The target was Spore-associated protein A, from Streptomyces.

Target sequence: MANLCGAEYDTITLALRLPTDASRLGTLWVYGGNGAGSSQNTCSVFDNNTGTSKWMKLQLCDNYTNTPCDVDQGTFSQYAGPVWQKPGGCGTVTALMKASSSSSTYLINRVADNVTNCN

Starting minibinder sequence: NLTFTTKSGIVLVQKGKKPVEVMDANGKTVKAAQSTWLLTKGKKERKVKFDVLAEDDSVEKVKERVVDQAEDFAESIFN

Structure prediction before any mutation:
Amino acid sequence: MANLCGAEYDTITLALRLPTDASRLGTLWVYGGNGAGSSQNTCSVFDNNTGTSKWMKLQLCDNYTNTPCDVDQGTFSQYAGPVWQKPGGCGTVTALMKASSSSSTYLINRVADNVTNCN
Amino acid sequence: NLTFTTKSGIVLVQKGKKPVEVMDANGKTVKAAQSTWLLTKGKKERKVKFDVLAEDDSVEKVKERVVDQAEDFAESIFN
């Protein structure tokens, strides 16, 4: 996968096969990057590996409660994201997938904490 | 601490392990381990988190899963 996050995000910190390793429908990528005077900047991309369009949501939050999360959601055939937090150390990623926006059933419903290093 | 070498020459050293519960494709909650590995290929090193299936899986099964993930992700990890 080409690094959609940008050149400074050259350090993968997390790569998950979702919903499980054995039943992979998507891949969650998290990258660390440099930020001046801050925790490690963070970017995430959520690949669709199903071969067809799915409703997907990718959300990246830092560890502060008053900071807006960066969100990408919609019906995608290739990926959701990229999304960034600058700084994003100790951040949390949510990756959701449904067969369509109207489905009540999640194919993927994953939350991952501490996805990049804390300063 | 587990150490494995892949066919393509990636050396994996386990640096940490965290039990997690994850939802499988059928909606069933299963126990897994999210583990941190130091991957080395030639002069390049990367510290990456992977899932493995069950925390109590045999060493052989853990090797199978993390080696497969390392080879699958190698281009993205090492460029």

All structures and binding effects described here came from computation, and none was measured in an experiment.

The first trial put glutamate in place of both Asp24 and Ala25 of the binder, and the pair was predicted to stabilize the complex greatly. Position 24, on the second strand, only grazed the target's Pro19 and Thr20 with either side chain. In the adjoining loop, Ala25 had hardly reached the target's Pro19 and Ser23, whereas Glu25 rested against the target's Leu25. Glutamate has two methylene groups beneath its charged tip, which may have supplied packing that alanine was too short to offer. The binder's Ile77 meanwhile lost contact with the target's Ile12. This trial alone could not divide the credit between the edits, and both were carried forward in the reference, the design against which new edits were judged.

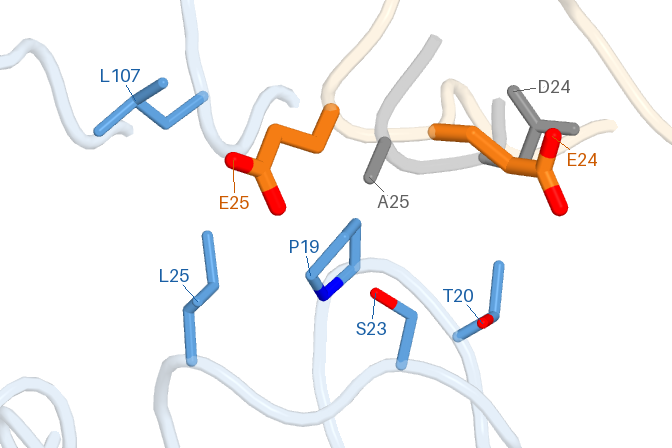
Glutamate in place of the binder's Asp24 and Ala25, with old side chains in gray, new ones in orange, and the target's Pro19, Thr20, Ser23, Leu25 and Leu107 in blue. Here and below, any dashes link polar atoms that lie close in one sampled model; some don't hold up in repeat predictions, and the text doesn't count them.

Next came aspartate in place of the binder's Glu25, together with tyrosine in place of Phe73. The predicted effect was strongly negative, and the binder could no longer be placed reliably on the target. In the reference, Phe73 had extended from the helix onto the target's Ala15, Thr27 and Trp29, a mostly nonpolar patch where an added hydroxyl might have been hard to bury. Shortening residue 25 could also have pulled it away from the target's Leu25. Either edit might have been responsible, and neither was kept.

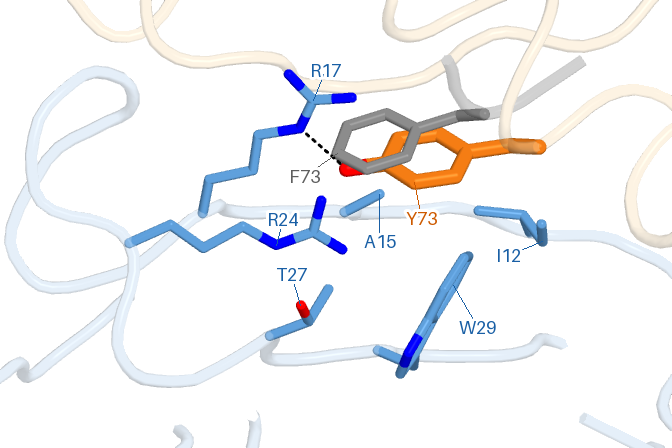
Tyrosine in place of the binder's Phe73, among target residues including Ala15, Arg17, Thr27 and Trp29.

Phenylalanine in place of Glu25 and tryptophan in place of Asp51 were together computed to be highly unfavorable. The binder's Asp51, on the fourth strand, had lain against the target's Leu16 and formed a salt bridge with the target's Arg110. Tryptophan could not supply that negative charge, and phenylalanine put a bulky ring where glutamate had met the target's Leu25. With no trustworthy bound structure for the variant, these remained possible explanations, and the reference stood.

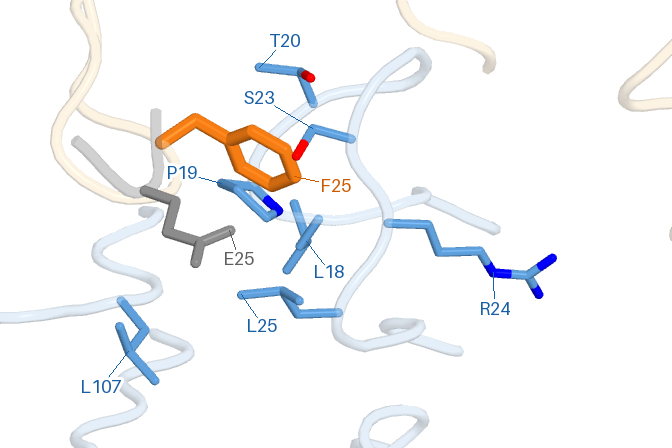
Phenylalanine in place of the binder's Glu25, overlaid on the reference pose near the target's Pro19, Ser23, Leu25 and Leu107.

Leucine in place of Val30, on the binder's third strand, was predicted to destabilize the complex. Valine had only brushed the target's Thr20, and leucine, despite its extra carbon, made no lasting contact. Elsewhere, the binder's Lys49 lost a hydrogen bond to the backbone of the target's Asn114. These small changes did not clearly explain the result, and valine stayed.

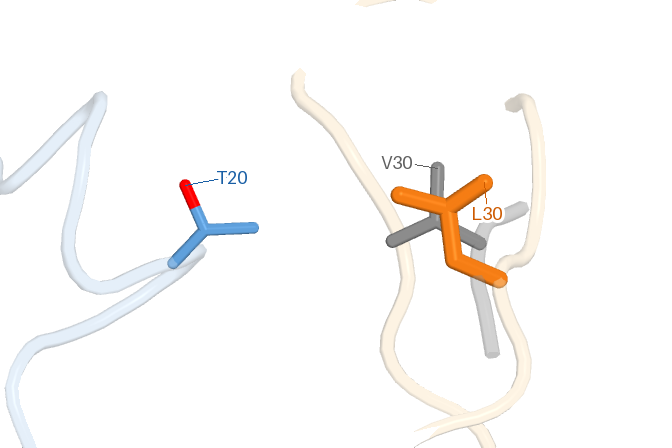
Leucine in place of the binder's Val30, shown with the target's Thr20.

The fifth trial put glutamate in place of Asp68 on the binder's helix, with a strongly negative predicted effect. Both acids formed a salt bridge with the target's Arg17, but the longer one also came close to the target's negatively charged Asp21. The binder's Asp72 stopped packing against that arginine as well. Aspartate's shorter reach probably let it engage the positive charge while avoiding the negative one, a reminder that preserving charge does not make an edit safe. The edit was discarded.

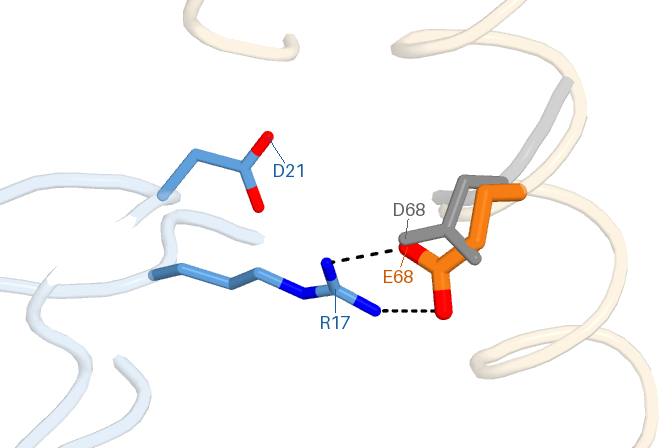
Glutamate in place of the binder's Asp68, beside the target's Arg17 and Asp21.

Asparagine in place of Asp68, combined with aspartate in place of Gln69, was predicted to destabilize the complex severely. No dependable binding arrangement emerged. In the reference, the binder's Asp68 had paired with the target's Arg17, while Gln69 had leaned on both that arginine and the target's Asp21. The edits effectively moved a negative charge one step along the helix, plausibly sacrificing a salt bridge and introducing repulsion. Their separate costs were unknown, and both were dropped.

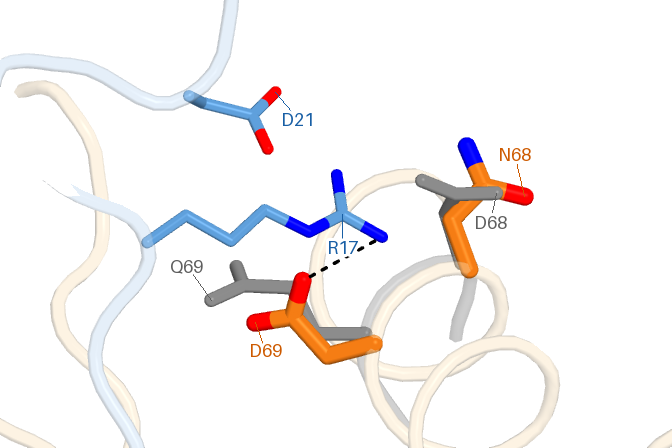
Asparagine in place of the binder's Asp68 and aspartate in place of its Gln69, with the target's Arg17 and Asp21.

Tryptophan in place of Asp51 then returned alongside tyrosine in place of Arg65, a combination computed to be very unfavorable. The variant's position on the target was uncertain. These edits removed the binder's charges from salt bridges on both strand and helix: Asp51 had paired with the target's Arg110, and Arg65 with the target's Asp21. Lost attraction, added bulk or both could have mattered. The reference was unchanged.

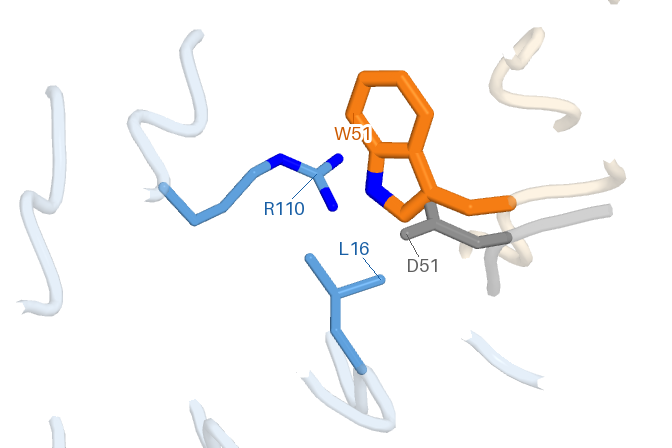
Tryptophan in place of the binder's Asp51, superimposed on the reference pose beside the target's Leu16 and Arg110.

For tyrosine in place of the binder's Val48, the predicted effect was large and negative. Valine had nestled against the target's Leu14, right beside the point where the backbone of the binder's Lys49 hydrogen-bonded to the target's Thr13 and Ala15. Compact, branched valine suits such strand pairing, and a large aromatic ring may have crowded it, although no credible pose was available to show this. Valine was retained.

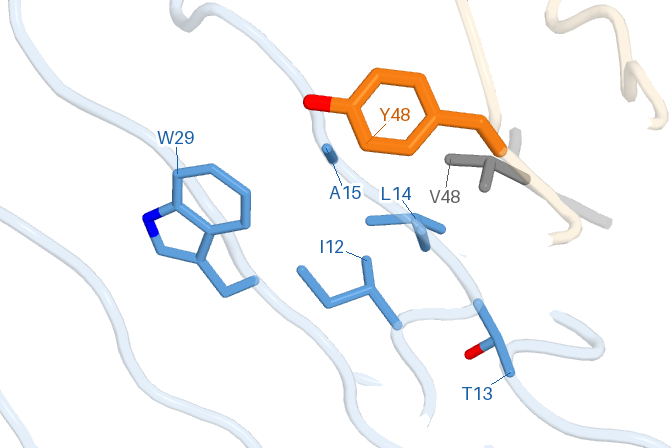
Tyrosine in place of the binder's Val48, laid over the reference pose with the target's Ile12, Thr13, Leu14, Ala15 and Trp29.

Isoleucine in place of the binder's Arg65 was predicted to destabilize the complex sharply, leaving no well-defined binding mode. Arginine had reached from the helix to form a salt bridge with Asp21 in a target loop, which a shorter, nonpolar side chain could not do. Because this edit came alone, it pointed to the value of Arg65 more directly than the earlier pair had. The arginine stayed.

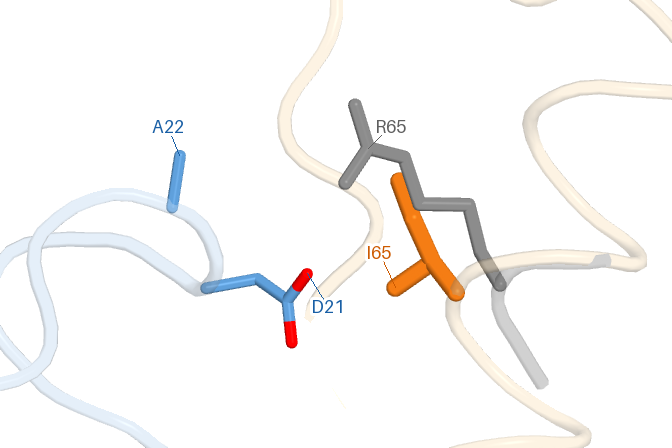
Isoleucine in place of the binder's Arg65, near the target's Asp21 and Ala22.

In the tenth trial, arginine in place of Val22 on the binder's second strand was computed to be strongly unfavorable. Valine had sat against the target's Arg110, so the edit brought a long, positive side chain to a spot facing another positive charge. Repulsion or crowding seemed likely, though the variant could not be positioned with any certainty. It was set aside.

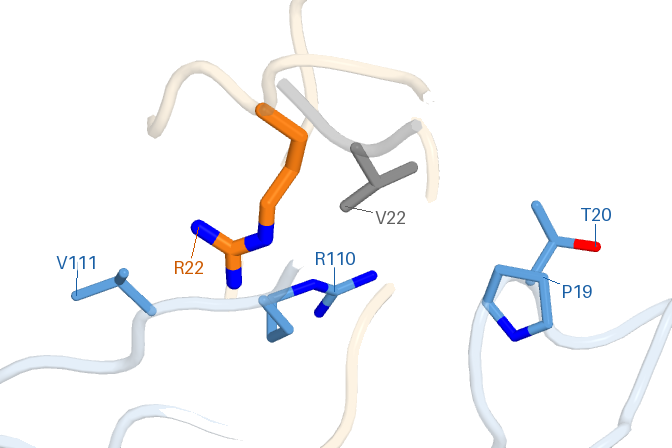
Arginine in place of the binder's Val22, with the target's Pro19, Thr20, Arg110 and Val111.

Aspartate in place of Glu24 restored the binder's original residue, and the predicted effect was positive. Either acid only skimmed the target's Pro19 and Thr20, but the neighboring binder residue Met23 now settled against the target's Tyr106 and Asn109, suggesting an indirect benefit. This design became the reference. It differed from the start only by Glu25, so the gain in the first trial could now be credited to that edit.

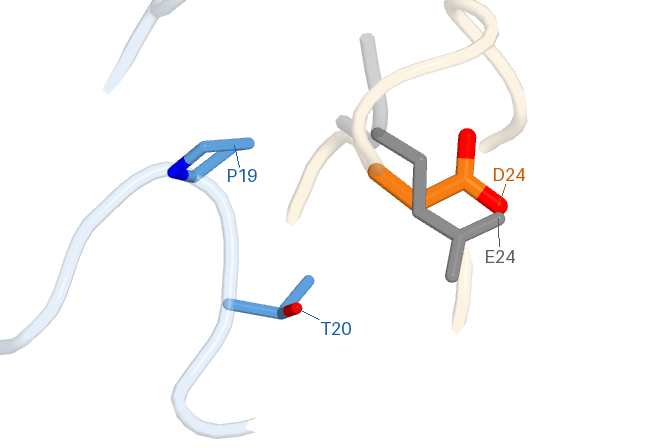
Aspartate in place of the binder's Glu24, next to the target's Pro19 and Thr20.

Glutamate in place of the binder's Asp51 was predicted to stabilize the complex. Like aspartate, it lay against the target's Leu16 and formed a salt bridge with the target's Arg110. Farther away, the binder's Ile77 regained contact with the target's Ile12, while Met23 parted from the target's Tyr106. The extra methylene may have let the salt bridge form with a more comfortable overall fit, though the unchanged local partners left the reason open. Glu51 joined the reference.

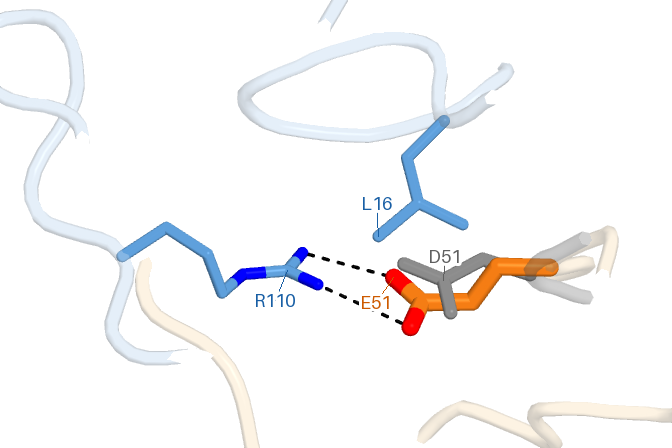
Glutamate in place of the binder's Asp51, alongside the target's Leu16 and Arg110.

One residue away on the same strand, tryptophan in place of Phe50 was computed to be highly unfavorable. Phenylalanine had packed against the target's Ala15, whereas tryptophan made only glancing contact with that residue and the target's Leu16. The larger ring system apparently could not settle into the same space, and phenylalanine was kept.

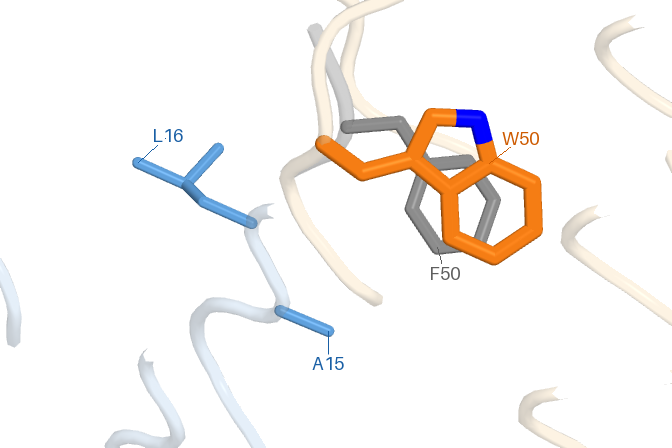
Tryptophan in place of the binder's Phe50, shown with the target's Ala15 and Leu16.

Threonine in place of Val11 and aspartate in place of Ser76 had a roughly neutral predicted effect. The binder's residue 11 made no persistent contact with the target in either form, and its residue 76, near the end of the helix, stayed against the target's Trp29. Packing was lost between the binder's Glu51 and the target's Leu16, and between the binder's Ile77 and the target's Ile12, without an evident net cost. The edits were not adopted.

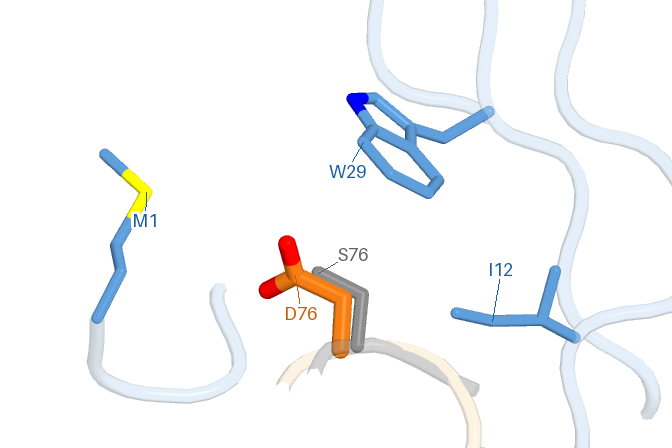
Aspartate in place of the binder's Ser76, with the target's Met1, Ile12 and Trp29.

When aspartate in place of Ser76 came instead with glutamate in place of Lys18, the pair was predicted to destabilize the complex. Asp76 again met the target's Trp29, and the binder's residue 18 had no consistent partner on the target before or after. The hydrogen bond from the binder's Lys49 to the target's Asn114 disappeared. Comparison with the preceding trial cast suspicion on the charge reversal at position 18, but neither edit was tested alone and the contacts offered no clear cause. Both were left behind.

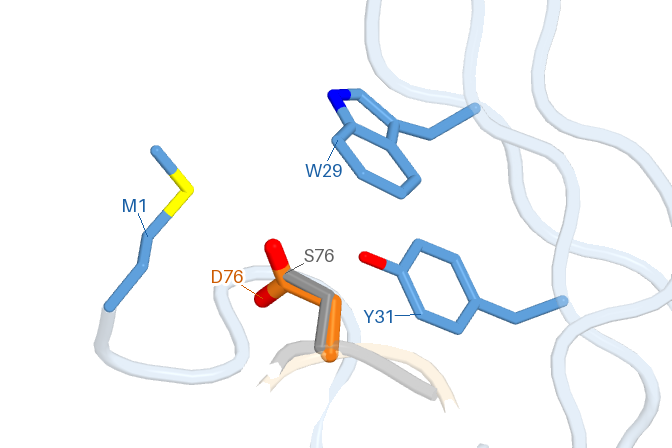
Aspartate in place of the binder's Ser76, with the target's Met1, Trp29 and Tyr31.

Methionine in place of the binder's Lys49 was predicted to leave stability about the same. It preserved the backbone hydrogen bonds to the target's Thr13 and Ala15 and the packing against the target's Leu14. The bond to the target's Asn114 was lost, as was the contact between the binder's Glu51 and the target's Leu16. Backbone pairing and a long, flexible side chain therefore seemed to matter more here than charge, and losing the Asn114 bond looked like a weak explanation for earlier setbacks. The reference kept its lysine.

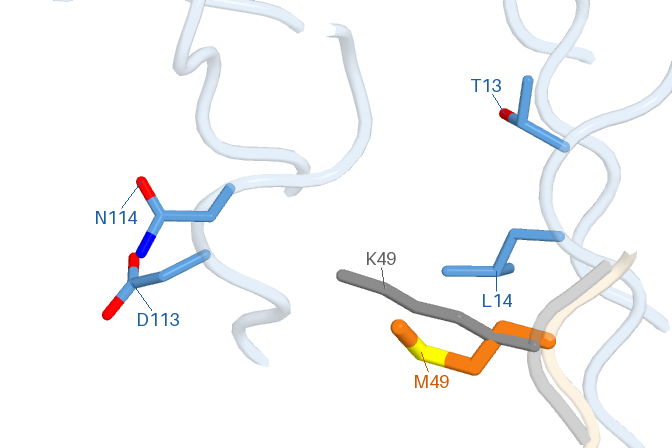
Methionine in place of the binder's Lys49, near the target's Thr13, Leu14, Asp113 and Asn114.

The best design overall came from the twelfth trial, with glutamate in place of both Ala25 and Asp51. It was computed to be far more favorable than the start, and its interface was modelled with confidence. In that model, the binder's Glu25 hydrogen-bonded to the target's Ser23, so its advantage may have lain in reaching this part of the target more than in any particular contact.

Final sequence: NLTFTTKSGIVLVQKGKKPVEVMDENGKTVKAAQSTWLLTKGKKERKVKFEVLAEDDSVEKVKERVVDQAEDFAESIFN

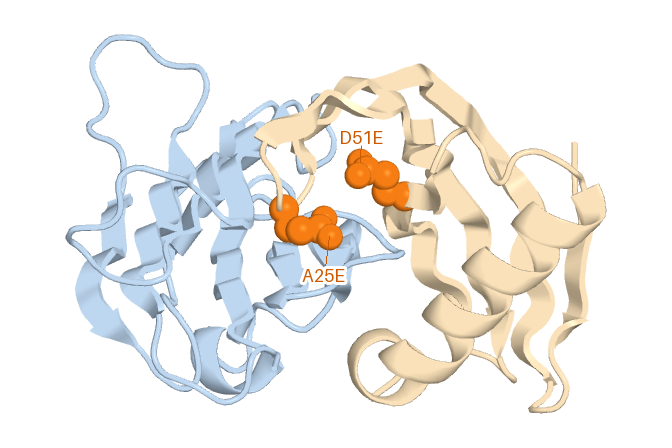
The whole final complex, with the target in pale blue, the binder in pale orange and the side chains that differ from the start as orange spheres.

Against this target, the predictions favored a binder strand paired through the backbone of residue 49 with the target's Thr13 and Ala15. Lysine or methionine served there, flanked by a compact valine at 48 and phenylalanine at 50. Glutamate was preferred at binder position 51, facing the target's Leu16 and Arg110, and at 25, within reach of the target's Ser23 and Leu25. Aspartate did better than glutamate at binder position 24.

On the helix, the favored design matched the target's charges: Arg65 met the target's Asp21, a short Asp68 met its Arg17, and Asp72, which was never varied, bridged its Arg17 and Arg24. The binder's Phe73 covered the patch around the target's Trp29, though it was never edited alone. The predictions argued against larger aromatics at binder positions 48 and 50, leucine at 30, arginine for the small nonpolar residue at 22, a longer acid at 68, and giving up the positive side chain at 65.